# Fitting a nanobody to the glycine cleavage system H protein

How do you grip a surface where acidic side chains lie right beside greasy ones? Carboxylates are costly to pull out of water without a polar partner, while hydrocarbon prefers to be buried. This site on the bacterial glycine cleavage system H protein presents both.

Target sequence: MTTYYSEDHEWITVEGDTATLGITKHAADQLGEVVFIEQQDSGEEFEKGGEIGVIESVKAASEIYAPLDGEITEVNEDLADNPSALNEDPEGAAWIYKIKLSDSSQLEDLMDLDGYKALIG

Starting nanobody: EVQLVESGGGVVQPGRSLRLSCAASGFTFRLSEMHWVRQAPGKGLEWIGNIRSRGITDYNPSLKSLVTISRDDSTNTLYLQMNSLRAEDTAIYYCARARSYLGDGTYYFDYWGKGTLVTVSS

In silico complex, binder last:
């Protein structure tokens, strides 16, 4: 399993042609108290840079953008009832989607943890 | 490819109402935040308002009583209803898609339509 990071503050943990996607602790801290998340359904396809969800905090609403092409295979449905899980354990229990990758070469555009740490400084 | 195409502009008499449409394609419209912006002749851009997912709207306070923004996610169409039009409402009207950075609280317009001209003439 290998974890990649996007400039939009997502983490992607890849195993084979499937992956788990969520927001980083940095993103969760910047959002503040999350009160709502809007998620797509299983089976929805997406392209890199496209909207795949909305997170709303007490400060603002922000779209979640796809870090690569894929298809949603599983949605973490506990987040609808407990959106504050995104603040508590964003990189663990509060994963947002499981996805099937369309083109694993797109992982080359993402960064490892050291690269992400340099981004967020 | 993202496309935004406005329509419904034209010449209208003062006091009349007009509804503009913005046809969207190439992105997940229902999750997006959409805006209307206008530019009167010789003037800068004036923000009209926005509509977020779930239909939540916000408006320029000076225009709030005159305009309504709505969306139809089944047809990927954004609407601007304008009432009691006056000569100062003559402008090119644009729809635009906002893009924000997660947790940053800021946004910018990454795609704009070509605009539709509304002329209010007595």
């Amino acid at each position: 399993m290998t974890t990649y990071y996007s400039e939009d503050h997502e983490w992607i943990t890849v195993e084979g042609d499937t992956a788990t996607l969520g927001i980083t602790k940095h993103a969760a801290d910047q959002l503040g108290e999350v009160v709502f998340i809007e998620q797509q359904d299983s089976g929805e396809e997406f392209e890199k840079g496209g909207e795949i969800g909305v997170i709303e905090s007490v400060k603002a609403a922000s779209e979640i953008y796809a870090p690569l092409d894929g298809e949603i295979t599983e949605v973490n449905e506990d987040l609808a009832d407990n959106p504050s899980a995104l603040n508590e354990d964003p990189e663990g229990a509060a994963w947002i989607y499981k996805i099937k990758l369309s083109d694993s070469s797109q992982l080359e555009d993402l960064m490892d943890l050291d690269g992400y740490k340099a981004l967020i400084g | 490819e993202v496309q935004l195409v406005e329509s419904g502009g034209g010449v209208v008499q003062p006091g009349r109402s007009l509804r503009l449409s913005c046809a969207a394609s190439g992105f997940t419209f229902r999750l997006s935040e959409m805006h209307w912006v206008r530019q009167a002749p010789g003037k800068g851009l004036e923000w009209i308002g926005n509509i977020r997912s779930r239909g939540i709207t916000d408006y320029n306070p000076s225009l709030k009583s005159l305009v309504t923004i709505s969306r139809d996610d089944s047809t990927n169409t954004l609407y601007l209803q304008m009432n009691s039009l006056r000569a100062e409402d003559t402008a090119i009207y644009y729809c635009a898609r906002a893009r924000s950075y997660l947790g940053d609280g800021t946004y910018y317009f990454d795609y704009w339509g070509k605009g539709t001209l509304v002329t209010v003439s007595s």

Residues are numbered sequentially along each chain, not by an antibody scheme. Every structure and every effect on binding here is computed, not measured. Each round changes the best design so far within its binding loops, CDR1, CDR2 and CDR3.

## Round 1: S100T

Problem: The binder's S100, in CDR3, hydrogen bonds to target E63 and, through its backbone, to Y65. What does S100T do to the interaction?

Solution: It tightens the predicted interaction and is kept. T100 retains the backbone bond, adds a hydrogen bond to target Y65 and bonds to the backbone of E63. Its extra methyl may help orient the hydroxyl.

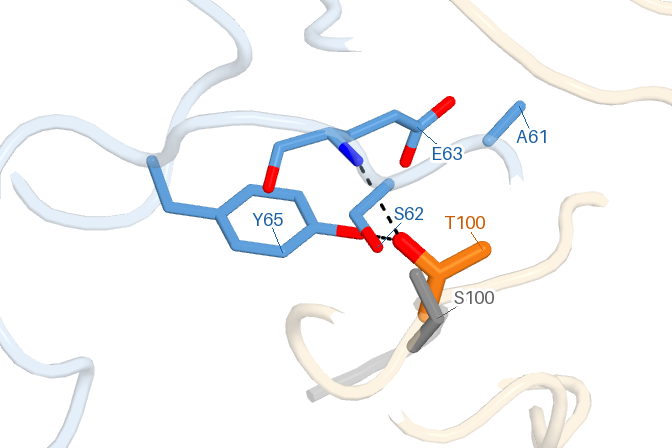
S100T beside target E63 and Y65, with the old side chain gray, the new one orange and target residues blue. Only one of the repeated predictions is pictured each time, with dashes for its possible hydrogen bonds; the text goes by what most predictions agree on, which may be fewer bonds.

## Round 2: L31F

Problem: The binder's L31, in CDR1, nestles among target E38, Q40 and E51 through V54. Does L31F improve on the best design so far?

Solution: No, predicted binding declines, so leucine stays. Phenylalanine touches the same residues, leaving the loss unexplained, though its rigid ring may fit less comfortably.

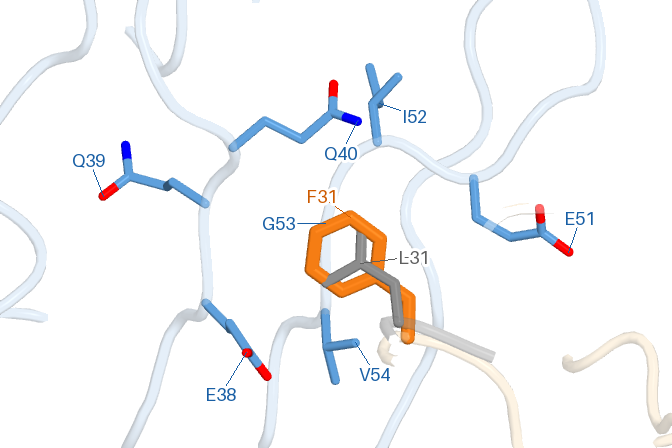
Binder L31F among target E38, Q40, E51 and V54.

## Round 3: R54V

Problem: The binder's R54, in CDR2, rests against target F36. What should we expect from R54V?

Solution: Probably much weaker binding, so the change is dropped. No reliable bound arrangement emerges. Short, branched valine may lack the reach this position needs.

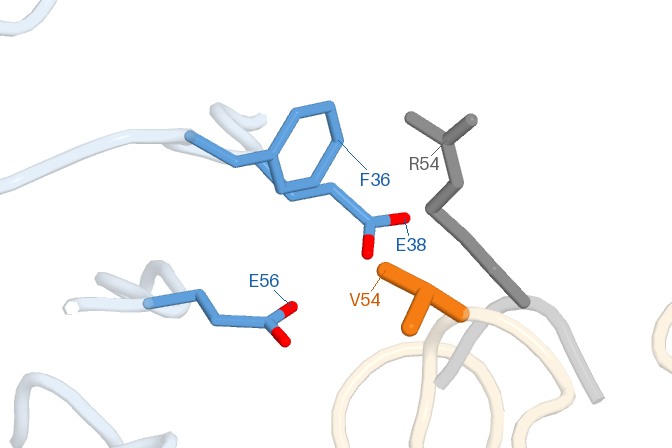
R54V near target F36, E38 and E56.

## Round 4: F27K

Problem: The binder's F27, in CDR1, only grazes target E51. Does F27K push affinity up or down?

Solution: Sharply down, by prediction, and F27 stays. The nanobody cannot be placed with confidence. An aromatic residue here often supports CDR1 from within, so lysine may unsettle the loop.

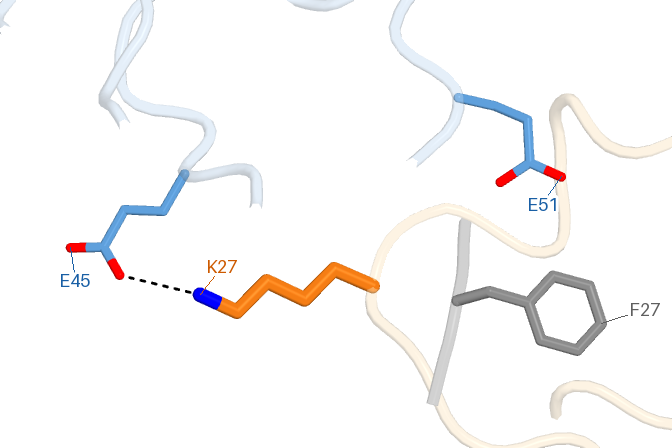
F27K with target E45 and E51.

## Round 5: T100L

Problem: The binder's T100 hydrogen bonds to target Y65 and the backbone of E63. Is T100L a downgrade?

Solution: Yes, a large predicted downgrade, and threonine remains. The binding geometry becomes uncertain. Leucine has no hydroxyl and probably crowds a spot suited to a small polar group.

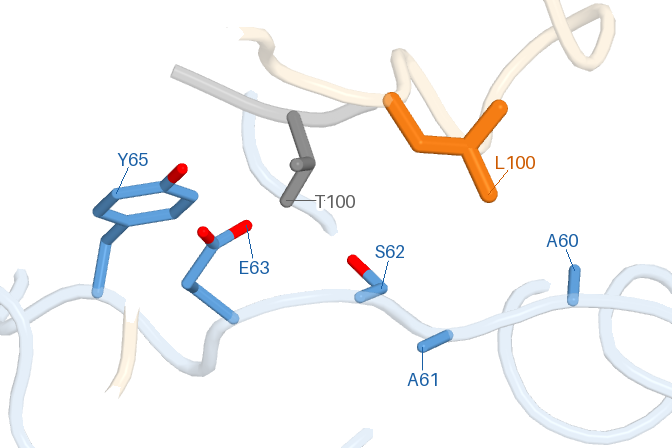
T100L beside target S62, E63 and Y65.

## Round 6: L31I

Problem: The binder's L31 lies against target E38, Q40 and E51 through V54. How does L31I, which merely moves a methyl group, affect the interaction?

Solution: It greatly loosens the modelled interaction and is discarded. No convincing complex forms. Together with the phenylalanine result, this suggests a preference for leucine's particular shape over greasiness alone.

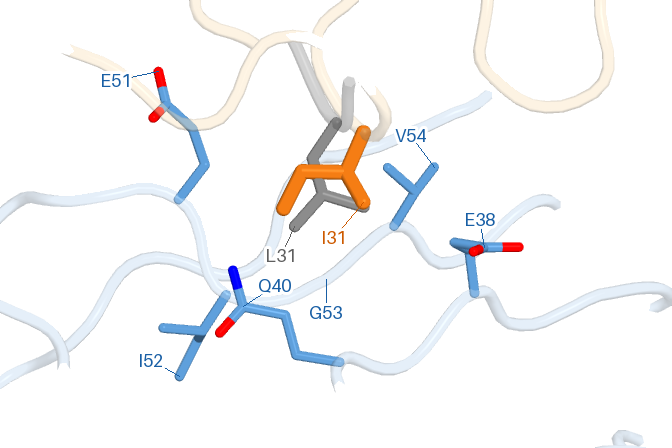
Binder L31I among target E38, Q40, I52 and V54.

## Round 7: R30H+R54L

Problem: The binder's R30, in CDR1, forms a salt bridge with target E38, while its R54 leans on target F36. Does R30H+R54L improve binding?

Solution: No, computed binding declines, and both arginines stay. H30 hydrogen bonds to target Q40, and L54 still meets F36. Removing both positive charges may weaken attraction to this acidic surface, but neither change can be blamed individually.

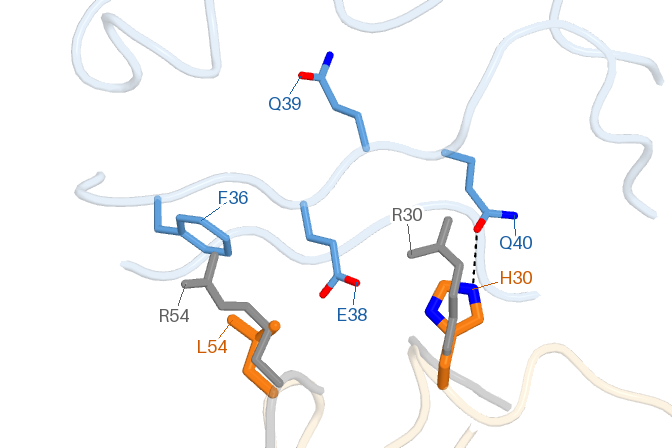
R30H+R54L with target F36, E38 and Q40.

## Round 8: S32D+R97S

Problem: The binder's S32, in CDR1, brushes target E51 and E63, and its R97, in CDR3, makes a salt bridge with E51. What is the likely outcome of S32D+R97S?

Solution: Binding is expected to fall steeply, so neither change is kept. There is no trustworthy complex to inspect. Adding an acid while removing a base near glutamates plausibly causes repulsion, though the effects cannot be separated.

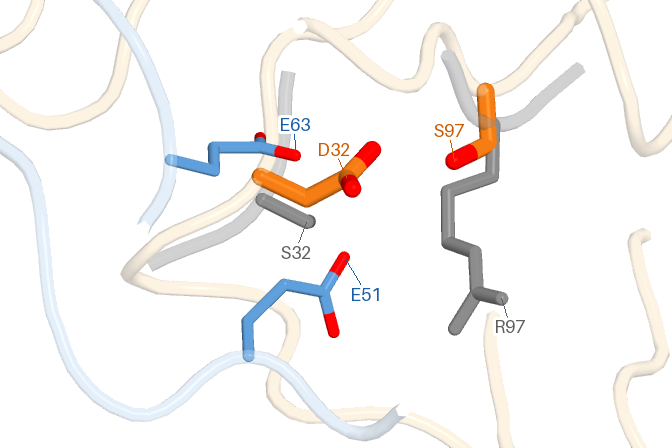
S32D+R97S near target E51 and E63.

## Round 9: L102Y

Problem: The binder's L102, in CDR3, touches target A27, L31 and S62, and its backbone hydrogen bonds to Q30. Which way does L102Y move affinity?

Solution: Predicted affinity goes down, and tyrosine is set aside. It additionally reaches target H9 and I23, hydrogen bonds to E10, and makes backbone bonds with L31 and S62, while binder Y101 picks up the bond to Q30. However, binder T100 trades its bonds to target E63 and Y65 for one to the A61 backbone. The large ring may shift the loop, costing more than it gains.

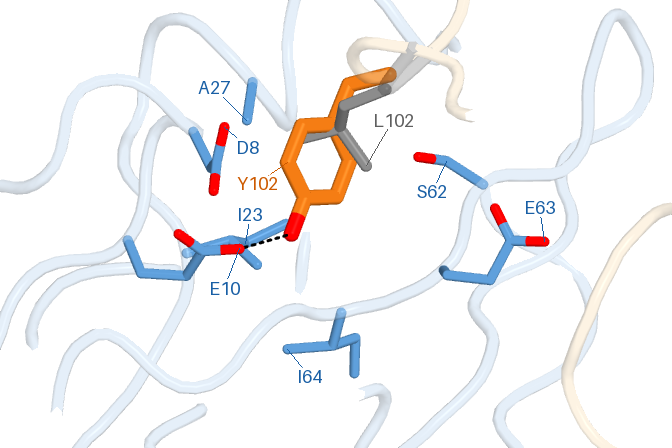
L102Y with target E10, I23, A27 and S62.

## Round 10: E33F

Problem: The binder's E33, in CDR1, hydrogen bonds through its backbone to target E63. Is E33F a step down from the best design so far?

Solution: No, it is a predicted upgrade and carries forward. F33 lies against target V54, A61 and E63. The change likely both relieves repulsion between neighbouring acids and covers a nonpolar patch.

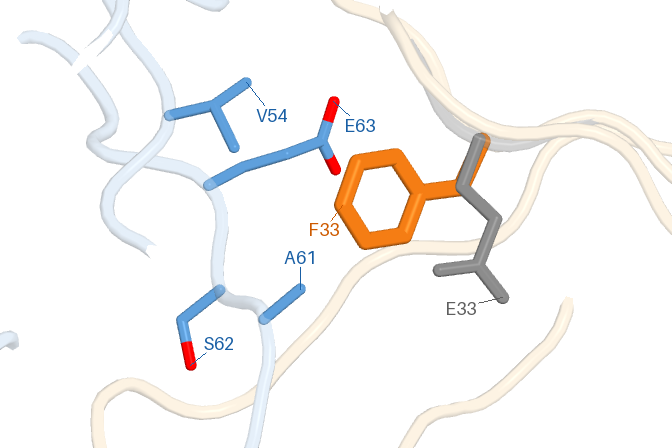
E33F beside target V54, A61 and E63.

## Round 11: L102I

Problem: The binder's L102 now contacts target A27 and L31. What does L102I do to the interaction?

Solution: It tightens the modelled interaction and is adopted. I102 keeps those contacts and adds target H9 and S62. Branching closer to the backbone seems to suit this hollow.

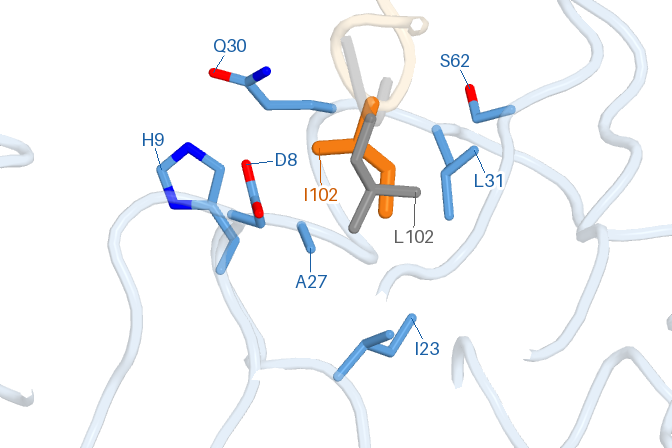
L102I among target H9, A27, L31 and S62.

## Round 12: F33W+I102L

Problem: The binder's F33 covers target V54, A61 and E63, and its I102 meets target H9, A27, L31 and S62. Does F33W+I102L bind better?

Solution: No, predicted binding drops sharply, and the pair is rejected. The nanobody finds no dependable placement. Tryptophan may be too bulky, and leucine undoes the previous change, but this round cannot divide the blame.

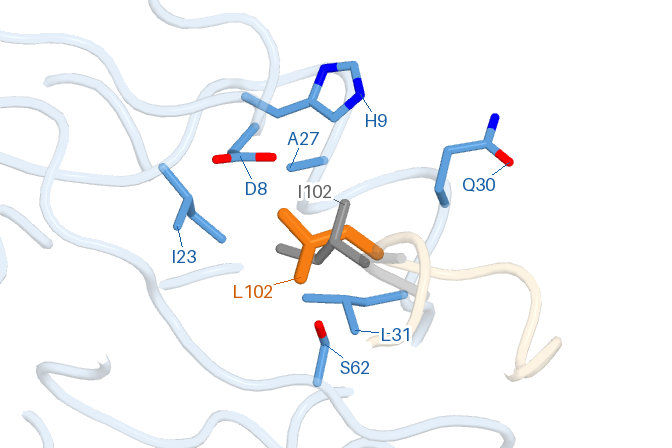
The I102L part of the pair, with target H9, A27, L31 and S62.

## Round 13: F33Y+S53E

Problem: The binder's F33 sits on target V54, A61 and E63, while its S53, in CDR2, hydrogen bonds to target E38. What should F33Y+S53E bring?

Solution: Much weaker binding is expected, so both are dropped. The bound structure is uncertain. Glutamate could repel target E38, and tyrosine could bury an unpaired hydroxyl; either or both may matter.

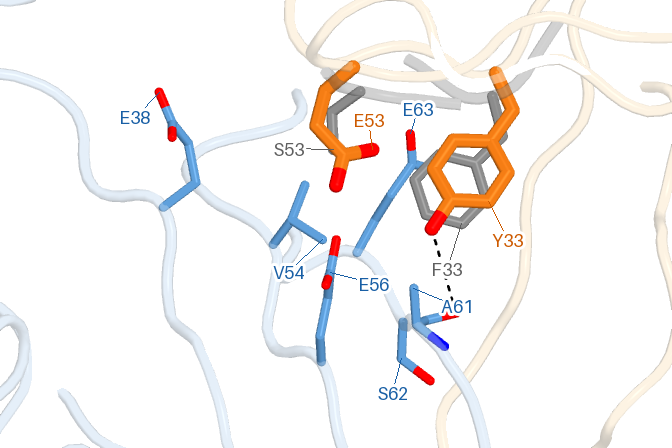
F33Y+S53E with target E38, V54, A61 and E63.

## Round 14: R30K+D104T

Problem: The binder's R30 pairs with the charge of target E38, while its D104, in CDR3, has no steady partner on the target. Does R30K+D104T raise or lower affinity?

Solution: It raises predicted affinity, and both changes are kept. K30 only skims target Q40, and T104 only skims Q30, so the contacts do not explain the gain. Shedding a negative charge near an acidic target might help, but neither change is tested alone.

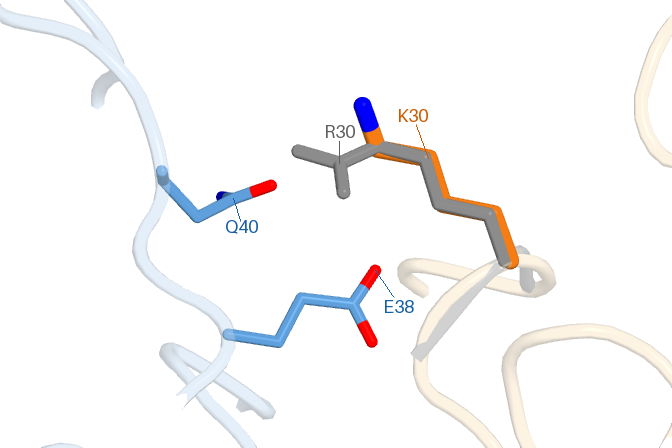
The R30K part of the pair, with target E38 and Q40.

## Round 15: I102V

Problem: The binder's I102 fits against target H9, A27, L31 and S62. Should I102V count as a downgrade?

Solution: Yes, computed binding weakens, and isoleucine stays. Valine loses target S62 while keeping the rest. It branches the same way but appears a carbon too short.

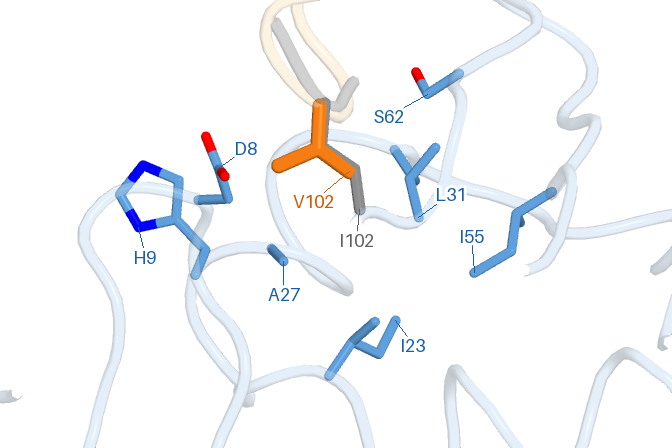
I102V among target H9, A27, L31 and S62.

## Round 16: R54Q

Problem: In the best design so far, R54 rests on target F36 and forms a salt bridge with E56. How does R54Q affect the interaction?

Solution: The predicted interaction holds about level, and arginine is retained. Q54 hydrogen bonds to target E38 instead, which may offset the lost contacts. A long polar side chain apparently can serve here without a charge.

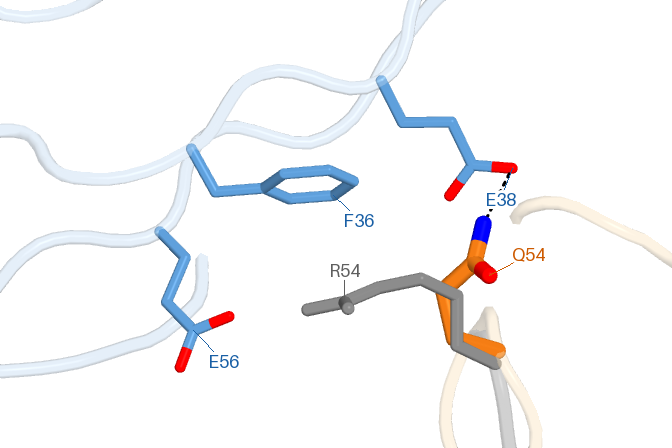
R54Q near target F36, E38 and E56.

## Round 17: I102L

Problem: The binder's I102 still touches target H9, A27, L31 and S62. Does I102L on its own improve binding?

Solution: No, predicted binding declines, so I102 remains. Leucine loses target H9 and S62, mirroring round 11. The steeper fall in round 12 suggests that F33W did harm of its own, although the surrounding sequence differs.

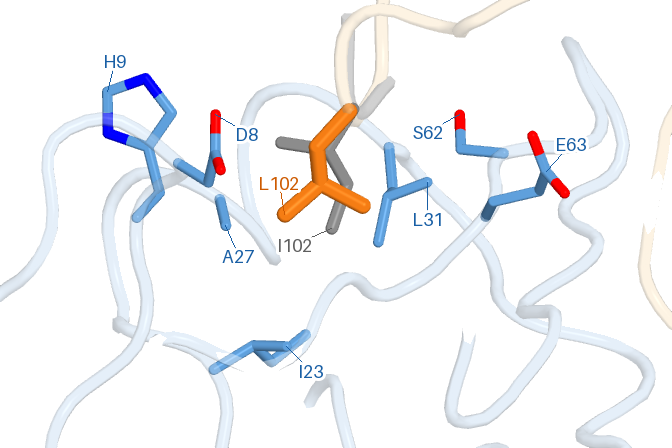
I102L with target H9, A27, L31 and S62.

## Round 18: S53Y

Problem: The binder's S53 hydrogen bonds to target E38. Is S53Y a step backward?

Solution: Yes, by prediction, and serine stays. Y53 still bonds to target E38 and presses against F36, E38 and V54. Binder R52 gains a hydrogen bond to the target's A61 backbone and a salt bridge with E63, and binder R99 pairs with target D8. Yet binder L31 loses target E38, and binder F33 loses V54 and A61. The ring may lever CDR1 away from more valuable packing.

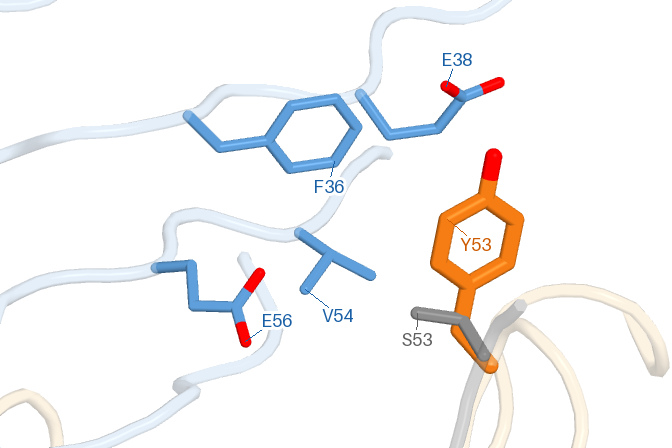
S53Y beside target F36, E38, V54 and E56.

## The design with R30K+E33F+S100T+L102I+D104T

The best design overall carries these changes and is predicted to bind far better than the starting nanobody, with a confidently modelled interface.

Its sequence: EVQLVESGGGVVQPGRSLRLSCAASGFTFKLSFMHWVRQAPGKGLEWIGNIRSRGITDYNPSLKSLVTISRDDSTNTLYLQMNSLRAEDTAIYYCARARTYIGTGTYYFDYWGKGTLVTVSS

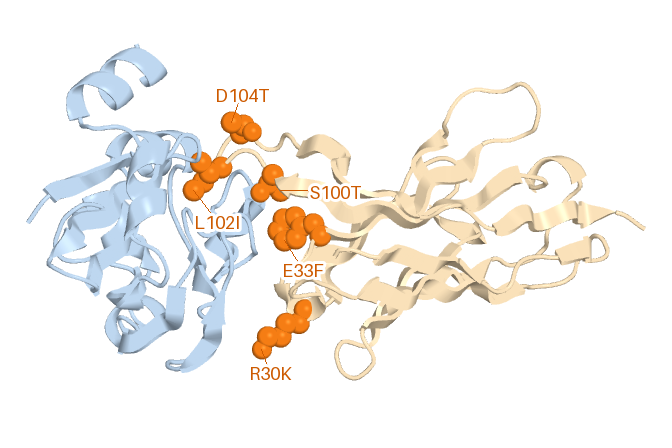
The whole complex, with the target pale blue, the binder pale orange and side chains that differ from the start as orange spheres.

## What this target wants

The predictions favor closely fitted hydrophobic side chains on the binder: leucine at 31 against target E38, Q40, E51 and I52, phenylalanine at 33 over target V54 and A61, and isoleucine at 102 against target H9, A27, L31 and S62. Shape matters, since leucine beats isoleucine at 31 and the reverse holds at 102.

Around these, they favor small hydroxyl-bearing residues: threonine at 100 for target E63 and Y65, and serine at 53 for target E38. Binder R52 and R54 pair with target E56, R97 pairs with E51, and R99 lies on Y65. Of those arginines, only R54 is tested alone, and glutamine does about as well.

The predictions argue against acids near the target's glutamates, lysine at binder position 27, valine at 54 and leucine at 100. They also discourage tyrosine at 53 or 102, where new contacts come at the expense of existing ones elsewhere.